Designing a minibinder against NIP7

The starting design is a 70-residue minibinder that lays two helices against NIP7, a 60S ribosome subunit biogenesis protein from leotiomyceta. All structures and binding outcomes here are computer predictions, not measurements.

Target sequence: MRPLTETEQKTVFEKLANYCTDLKSLIAPLDDGDRYVFRLNHSRVYYVRLSVANLATSVSRDALLSLGTCLGKMTKTGKFRLHITALPILSEHARHKIWVKDNGAQPFLYGSNVVKAHVGRWSEDCPEHSGVVVYSMADIPLGFGVTARSTTEARRLDPTGIVCFRQSDCGEYLRDEDTLFAG

Starting binder: LSKDPKEPDKQYLRMLKRMYKRKLKAADEIDRELKEKGQMEALKKFRKTMKHEKKKWTERIERTERLIAQ

Predicted complex (target, then binder):
């Protein structure tokens, strides 16, 4: 596993900025003098302690990567796609949020987009095509997606209008855990 | 095999539990490899870091299991 290039790091941060506030806190020094860093391994970006990353020549790579958190994958066209395993980080720093009613949570966990009728609450003044973290009404993360319309425009939609295009959900992890990190 | 969840809120908790269990397993594997290779300075540093991290992950697994059981 290797450090990101400047271009790769910019691409990852731009994607994270679409979902998160305070990106600097992700790599800020910790109380014990360590910090988290990004590392690339077979197109996948891992968020891992620097002290652990420095063991890369001493121990098996698979074990090192498992101590880290996979944030997603660099595509062949030079873009970055978030994976569901990033959700704990995204939800902790979420810029925009949608809370779905109980009747909307289960369809979302089976891969459906969020429709207006299923929304219980959402962030004010969220732009169109912005990253959004999706929560239950109990504030438990369910996944993340991208707003289909601004918050203002979404208020005008019919009940069946799409307000969020789903990108990933926790049900995906539980169904496909063994394949999330393959290839 | 779908299973889910009558209780959508528990899906995130199950995901977190699995992620933390993977980290604990990986920490044990790295400990074993450093010891087998005789890398005692690296092992000492790793164990110091993991003492705090493993306690944190174990507590989070236990909390998650209690919430799932509710």
């Amino acid at each position: 596993m290797r450090p990101l290039t400047e271009t790769e790091q910019k691409t990852v941060f731009e994607k994270l900025a679409n979902y998160c506030t305070d990106l600097k806190s992700l790599i800020a020094p910790l109380d014990d003098g360590d910090r988290y860093v990004f590392r690339l391994n077979h197109s996948r970006v891992y968020y891992v302690r620097l002290s652990v990353a420095n063991l890369a020549t001493s121990v098996s790579r698979d074990a090192l990567l498992s101590l880290g958190t996979c944030l997603g994958k660099m595509t062949k066209t030079g873009k970055f796609r978030l994976h569901i395993t990033a959700l704990p980080i995204l939800s902790e720093h979420a810029r925009h949020k949608i809370w779905v009613k109980d009747n909307g949570a289960q369809p979302f966990l089976y891969g459906s987009n969020v429709v207006k009728a299923h929304v219980g609450r959402w962030s004010e003044d969220c732009p169109e095509h912005s990253g959004v973290v999706v929560y239950s009404m109990a504030d438990i993360p369910l996944g993340f997606g991208v707003t289909a319309r601004s918050t203002t425009e979404a208020r005008r939609l019919d009940p069946t209008g799409i307000v969020c295009f789903r990108q990933s959900d926790c049900g995906e992890y539980l169904r496909d855990e063994d394949t999330l990190f393959a290839g | 095999l779908s299973k889910d969840p009558k209780e959508p809120d528990k899906q995130y908790l199950r995901m977190l539990k699995r992620m933390y269990k993977r980290k604990l397993k990986a920490a044990d594997e790295i400990d074993r490899e450093l010891k087998e290779k005789g890398q005692m300075e690296a092992l000492k540093k790793f164990r110091k870091t993991m003492k705090h991290e493993k306690k944190k992950w174990t507590e989070r697994i236990e909390r998650t299991e209690r919430l799932i059981a509710q």

The binder's first helix makes most of the contacts. Near its beginning, Y12 and M15 settle on a largely nonpolar target patch around L87, P88 and C170. Midway, binder R18 and R22 pair with target E177. Farther on, binder I30 and L34 cover a surface formed by target L55, V59, A63, L64 and L67, while binder E33 hydrogen-bonds to target S60. The second helix adds contacts around target R49, L55 and L67.

Every replacement is in the binder. Each mutant is built on and compared with the baseline, the best design so far.

Q: Would H52Y disrupt binding to the target?

A: No, predicted binding looks undisturbed. Position 52 lies in the second helix, and neither histidine nor the larger tyrosine keeps a steady contact with the target in this mutant. Binder M50 loses touch with target L67, at no evident cost. The starting design remains the baseline.

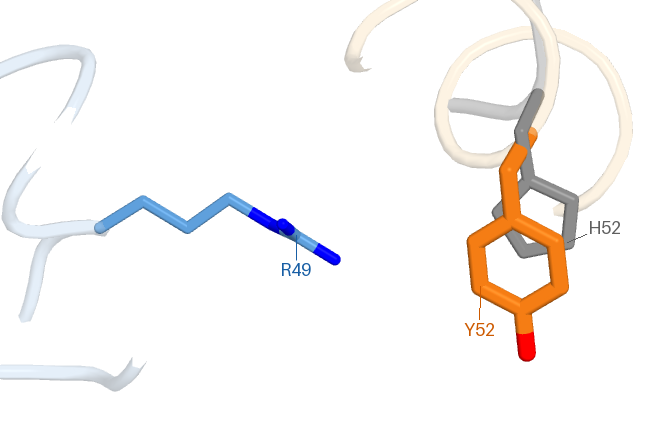
H52Y near target R49, with the old side chain in gray, the new one in orange and the target residue in blue. Dashes in these pictures mark polar contacts in a single prediction; the description keeps to bonds found in a majority of the models.

Q: Say what K3E does to the interaction with the target.

A: Nothing notable; the modelled interaction holds. The lysine, in the binder's opening loop, only grazes target Y110, and glutamate finds no lasting partner. Reversing a charge probably matters little so far out on the edge. The baseline stays.

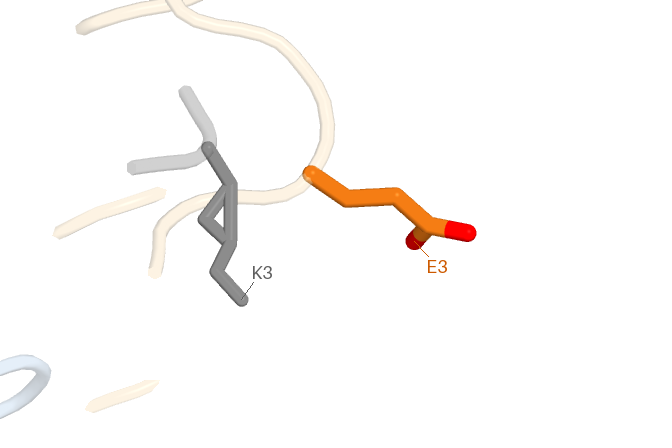
K3E, with the old binder laid onto the new pose and no target residue close enough to draw.

Q: Answer with up, down, or flat: how does S2T affect binding?

A: Flat, in the prediction. Threonine adds a methyl group in the same loop, but like serine it has no steady target contact. Elsewhere, binder R22 trades its salt bridge with target E177 for contact with target F181. The replacement is not kept.

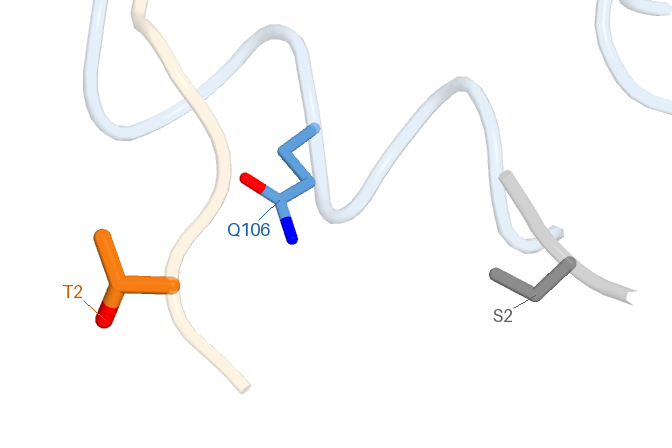
S2T near target Q106, with the old binder laid onto the new pose.

Q: Does M19Q render the binder less effective at binding the target?

A: No; it is predicted to be about equally effective. In the first helix, methionine rests on target T85 and P88. Glutamine, similar in length but polar, keeps only T85. Among other shifts, binder Q11 gains a hydrogen bond to the backbone of target G171, which may help offset the lost packing. The baseline is unchanged.

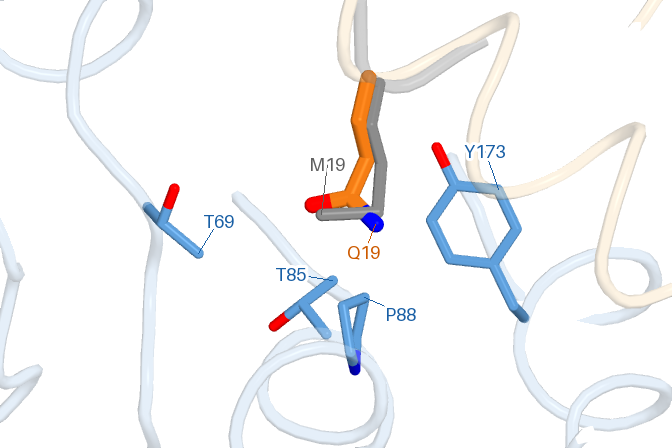
M19Q among target T69, T85, P88 and Y173.

Q: Can R22A be regarded as beneficial for engagement of the target?

A: No, it is computed to be inconsequential. Alanine removes this first-helix salt bridge with target E177 and merely brushes target S66. The bridge appears dispensable, perhaps because water competes for such charge pairs and binder R18 also reaches E177. The baseline keeps its arginine.

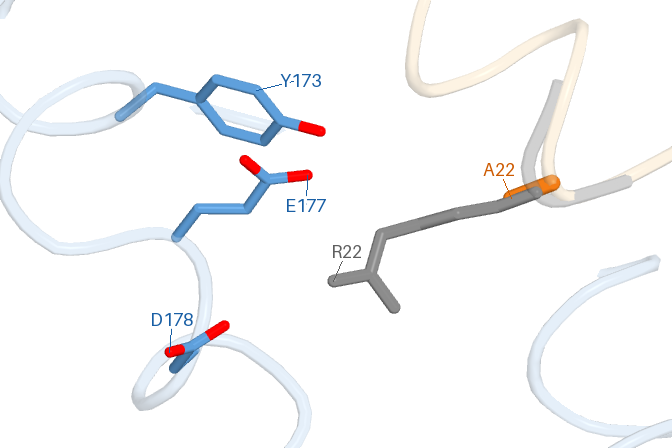
R22A beside target Y173, E177 and D178.

Q: Would Y12G disrupt binding to the target?

A: Yes, predicted binding is weakened. The tyrosine ring spans target L87, P88, I140, P141 and C170, whereas glycine hardly reaches C170 and Y173. Nearby, binder D9 loses its hydrogen bond to target S136, and binder Q11 and R14 lose contacts with target leucines. The likely cause is the loss of a large nonpolar anchor, though glycine may also destabilize the first helix. The mutant is dropped.

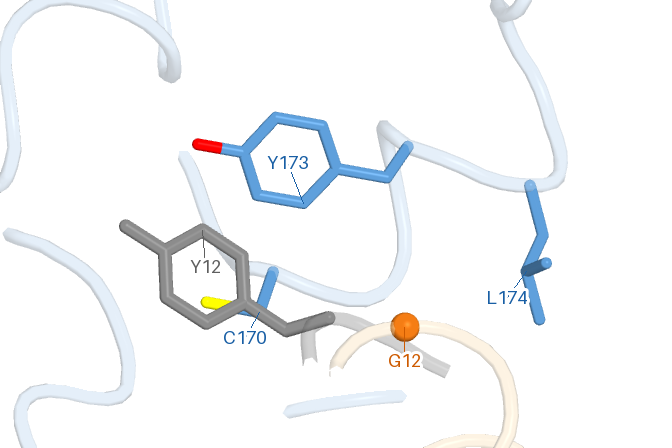
Y12G near target C170, Y173 and L174, with the old binder laid onto the new pose.

Q: Say what R18Q and E53P together do to the interaction with the target.

A: Nothing notable; the interaction is predicted to hold. In the first helix, glutamine keeps arginine's contact with target Y173 but gives up L174 and the salt bridge to E177. In the second, proline abandons glutamate's salt bridge with target R49. Meanwhile, binder P5 gains a backbone hydrogen bond to target Q106 and contact with target L109. Neither charge pair seems essential, although the gains could mask a cost. Neither replacement is kept.

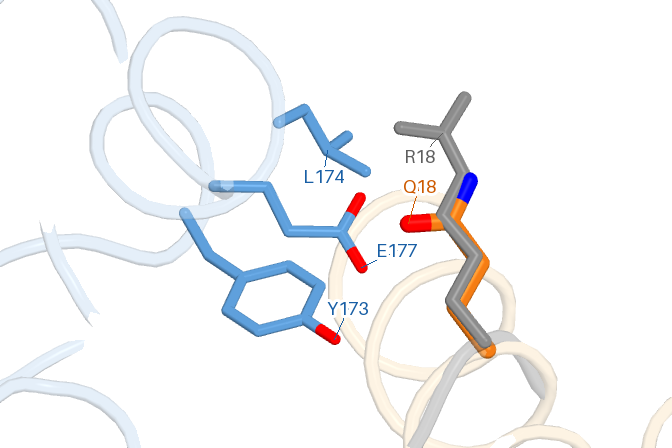
R18Q beside target Y173, L174 and E177.

Q: Answer with up, down, or flat: how does A27W affect binding?

A: Down, according to the prediction. Alanine in the first helix only skims target L67, and the far larger tryptophan does no more. Farther away, binder Q11, R14 and M15 lose contact with target L109, L174 and L87, respectively. The local contacts do not explain the drop, but the bulky ring may alter how the helix sits. Alanine stays.

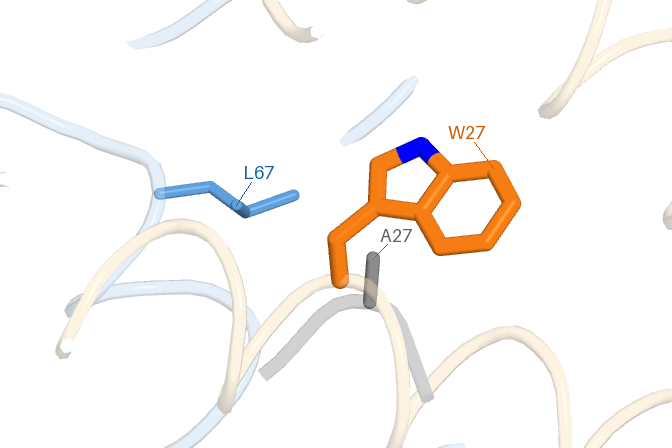
A27W next to target L67.

Q: Does combining A26Q with K56S render the binder less effective at binding the target?

A: No; its modelled binding is about the same. In the first helix, Q26 keeps alanine's contacts with target A63, S66 and L67, and its amide adds a hydrogen bond to S66. In the second, serine loses lysine's faint touch on target Y36. Binder T49 gains a hydrogen bond to target S51, but binder K23 loses one to target T69, and binder E29 and E33 lose some packing. Gains and losses may cancel, and the baseline stands.

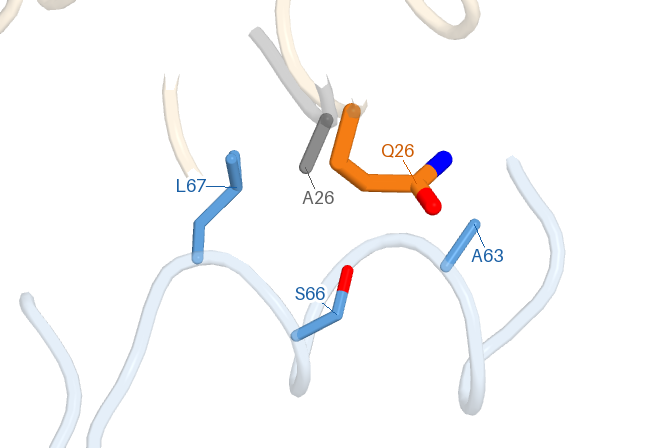
A26Q against target A63, S66 and L67.

Q: Can E33Q together with H52Y be regarded as beneficial for engagement of the target?

A: Yes, the pair is predicted to be beneficial. Late in the first helix, Q33 retains glutamate's contact with target V59 and its hydrogen bonds to the backbone and side chain of target S60, now without a charge. Y52 rests on target R49, where histidine had no steady contact. The second helix also engages more widely: binder F46 meets target V52, binder K56 hydrogen-bonds to target Y36, and binder R60 forms a salt bridge with target E92.

A neutral amide may be easier than a carboxylate to shield from water beside V59. Since H52Y alone makes no clear difference, the gain probably needs E33Q, but whether it also needs the tyrosine is untested. This double mutant becomes the baseline.

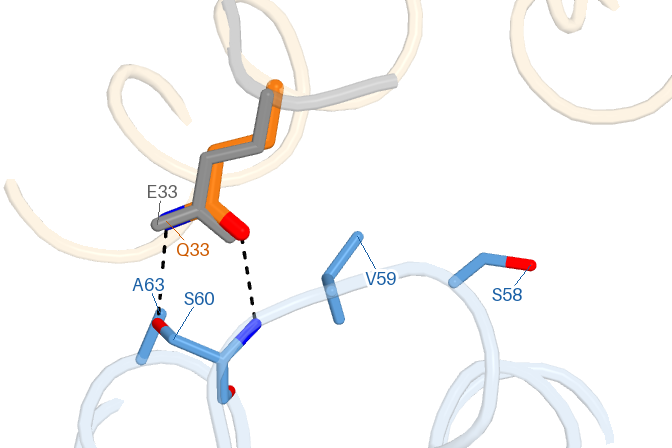
E33Q beside target S58, V59, S60 and A63.

Q: Would Q33D disrupt binding to the target?

A: Yes, computed binding is weaker. Aspartate keeps the hydrogen bond to the backbone of target S60 but loses that residue's side chain and the contact with V59. Binder L34, K37 and F46 also lose packing on target L55, S58 and V52, respectively. Aspartate restores the negative charge and is shorter than glutamate or glutamine, so both reach and charge may count against it. The baseline retains Q33 and Y52.

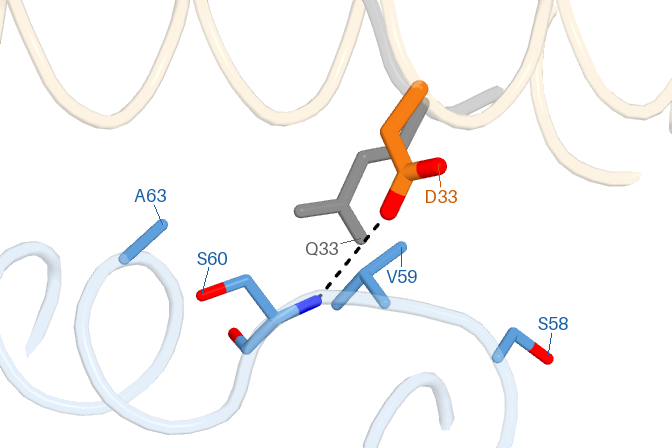
Q33D beside target S58, V59, S60 and A63.

Q: Say what D9E does to the interaction with the target.

A: It tightens the predicted interaction. Near the start of the first helix, aspartate hydrogen-bonds to target S136 and touches I140. Glutamate keeps both and also lies against target S136 and A138. Its extra methylene plausibly gives a closer fit, enough to outweigh approaching the like-charged target D102. Other contacts shift too: binder M15 moves from target L87 to I84, and binder T49 gains a hydrogen bond to target S51. E9 joins Q33 and Y52 in the baseline.

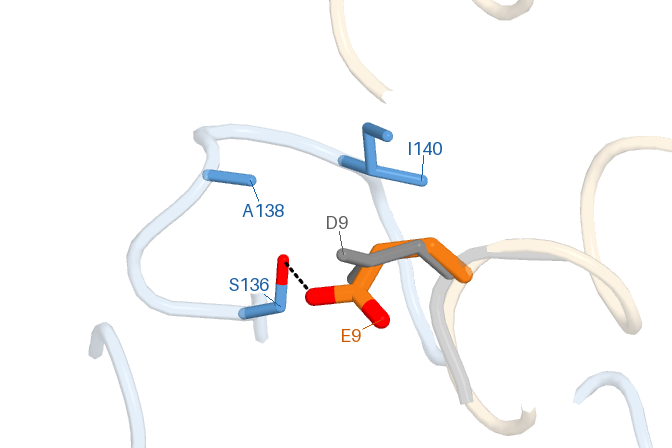
D9E against target S136, A138 and I140.

Q: Answer with up, down, or flat: how do Q11P and R22Y together affect binding?

A: Down, as modelled. P11 keeps glutamine's contacts with target L109 and L174 and adds C170. Y22 replaces arginine's salt bridges to target E177 and D178 with packing on F181. Binder P8 also slips off target Q106 and L109, and binder R18 off target L174. Proline lacks the backbone hydrogen that helices use for bonding and could distort the first helix. The earlier tolerance of R22A also casts suspicion on the proline, but neither replacement is tested alone. Both are discarded.

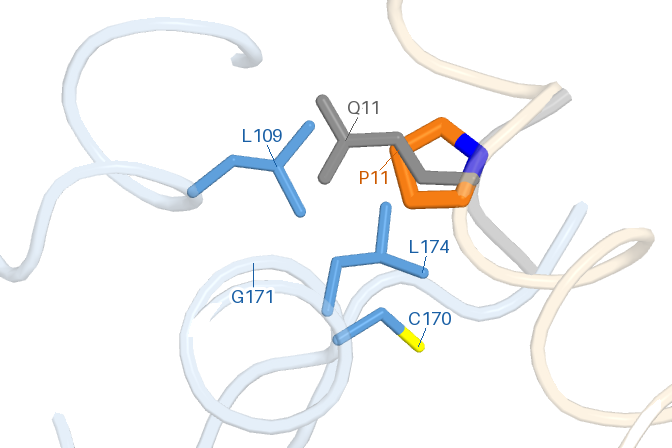
Q11P among target L109, C170, G171 and L174.

Q: Does M15Y render the binder less effective at binding the target?

A: No; it is expected to bind about equally well. Methionine in the first helix lies against target I84, C170 and Y173. Tyrosine keeps the latter two, reaches target P88 and hydrogen-bonds to the I84 backbone. However, binder R18 loses target Y173 and binder I68 loses target I140. The site seems to accept either large side chain, and the baseline keeps methionine.

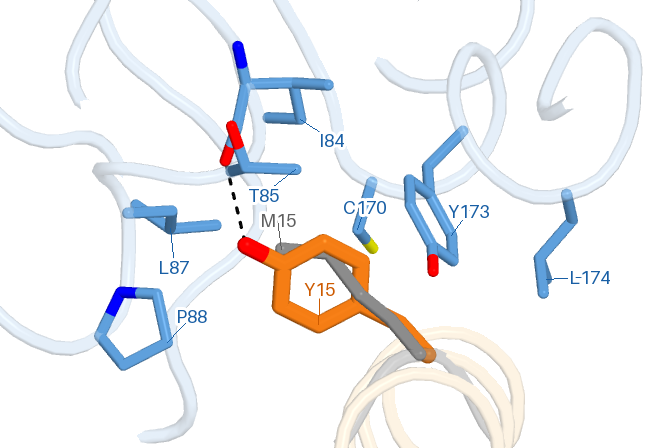
M15Y among target I84, T85, L87, P88, C170, Y173 and L174.

Q: Can L1N be regarded as beneficial for engagement of the target?

A: No, its predicted effect is negligible. Leucine at the tip of the opening loop scarcely meets target Y110, and polar asparagine makes no steady contact. There is apparently little interaction here to lose, and the baseline is unchanged.

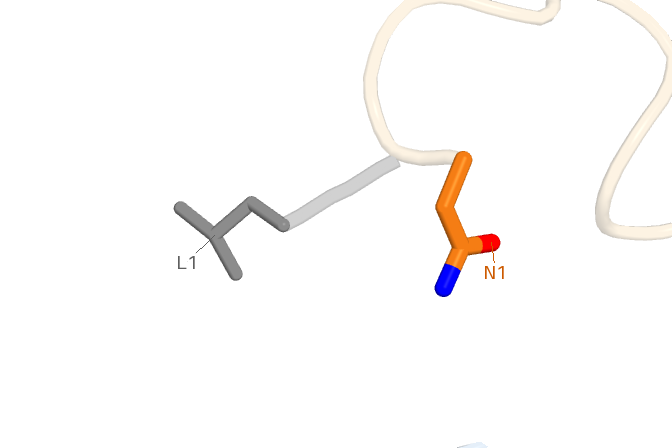
L1N, with the old binder laid onto the new pose and no target residue close enough to draw.

The best design carries D9E, E33Q and H52Y. It is predicted to bind far better than the starting design, with a confidently modelled interface.

Final binder: LSKDPKEPEKQYLRMLKRMYKRKLKAADEIDRQLKEKGQMEALKKFRKTMKYEKKKWTERIERTERLIAQ

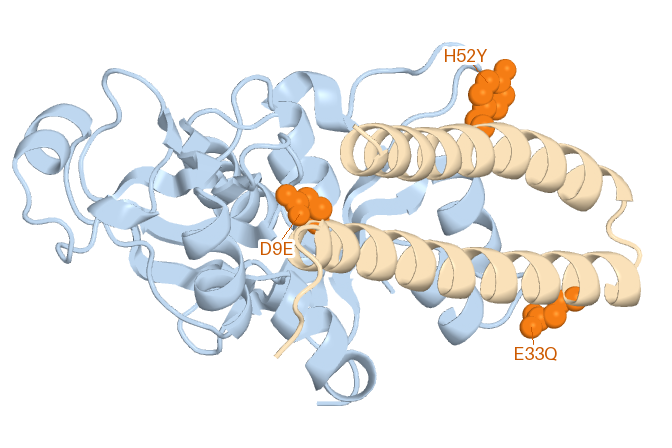
The final complex, with the target in pale blue, the binder in pale orange and the side chains that differ from the start as orange spheres.

Against NIP7, the predictions favor a long first helix secured at both ends. One end needs a large side chain such as binder Y12 on target L87, I140 and P141, supported by methionine or tyrosine at binder position 15. At binder position 9, glutamate is preferred to aspartate for fitting against target S136 and A138. At the other end, binder glutamine 33 hydrogen-bonds to target S60 in the best design, with tyrosine 52 alongside in the second helix. Binder I30, L34, F46 and M50 cover the nonpolar surface around target L55, V59 and L67, though their importance is not tested by replacement.

The predictions are largely indifferent to the replacements tried in the opening loop, and they tolerate losing a salt bridge to target E177 or R49. They disfavor glycine at binder position 12, tryptophan at 27, aspartate at 33, and proline at 11 combined with tyrosine at 22.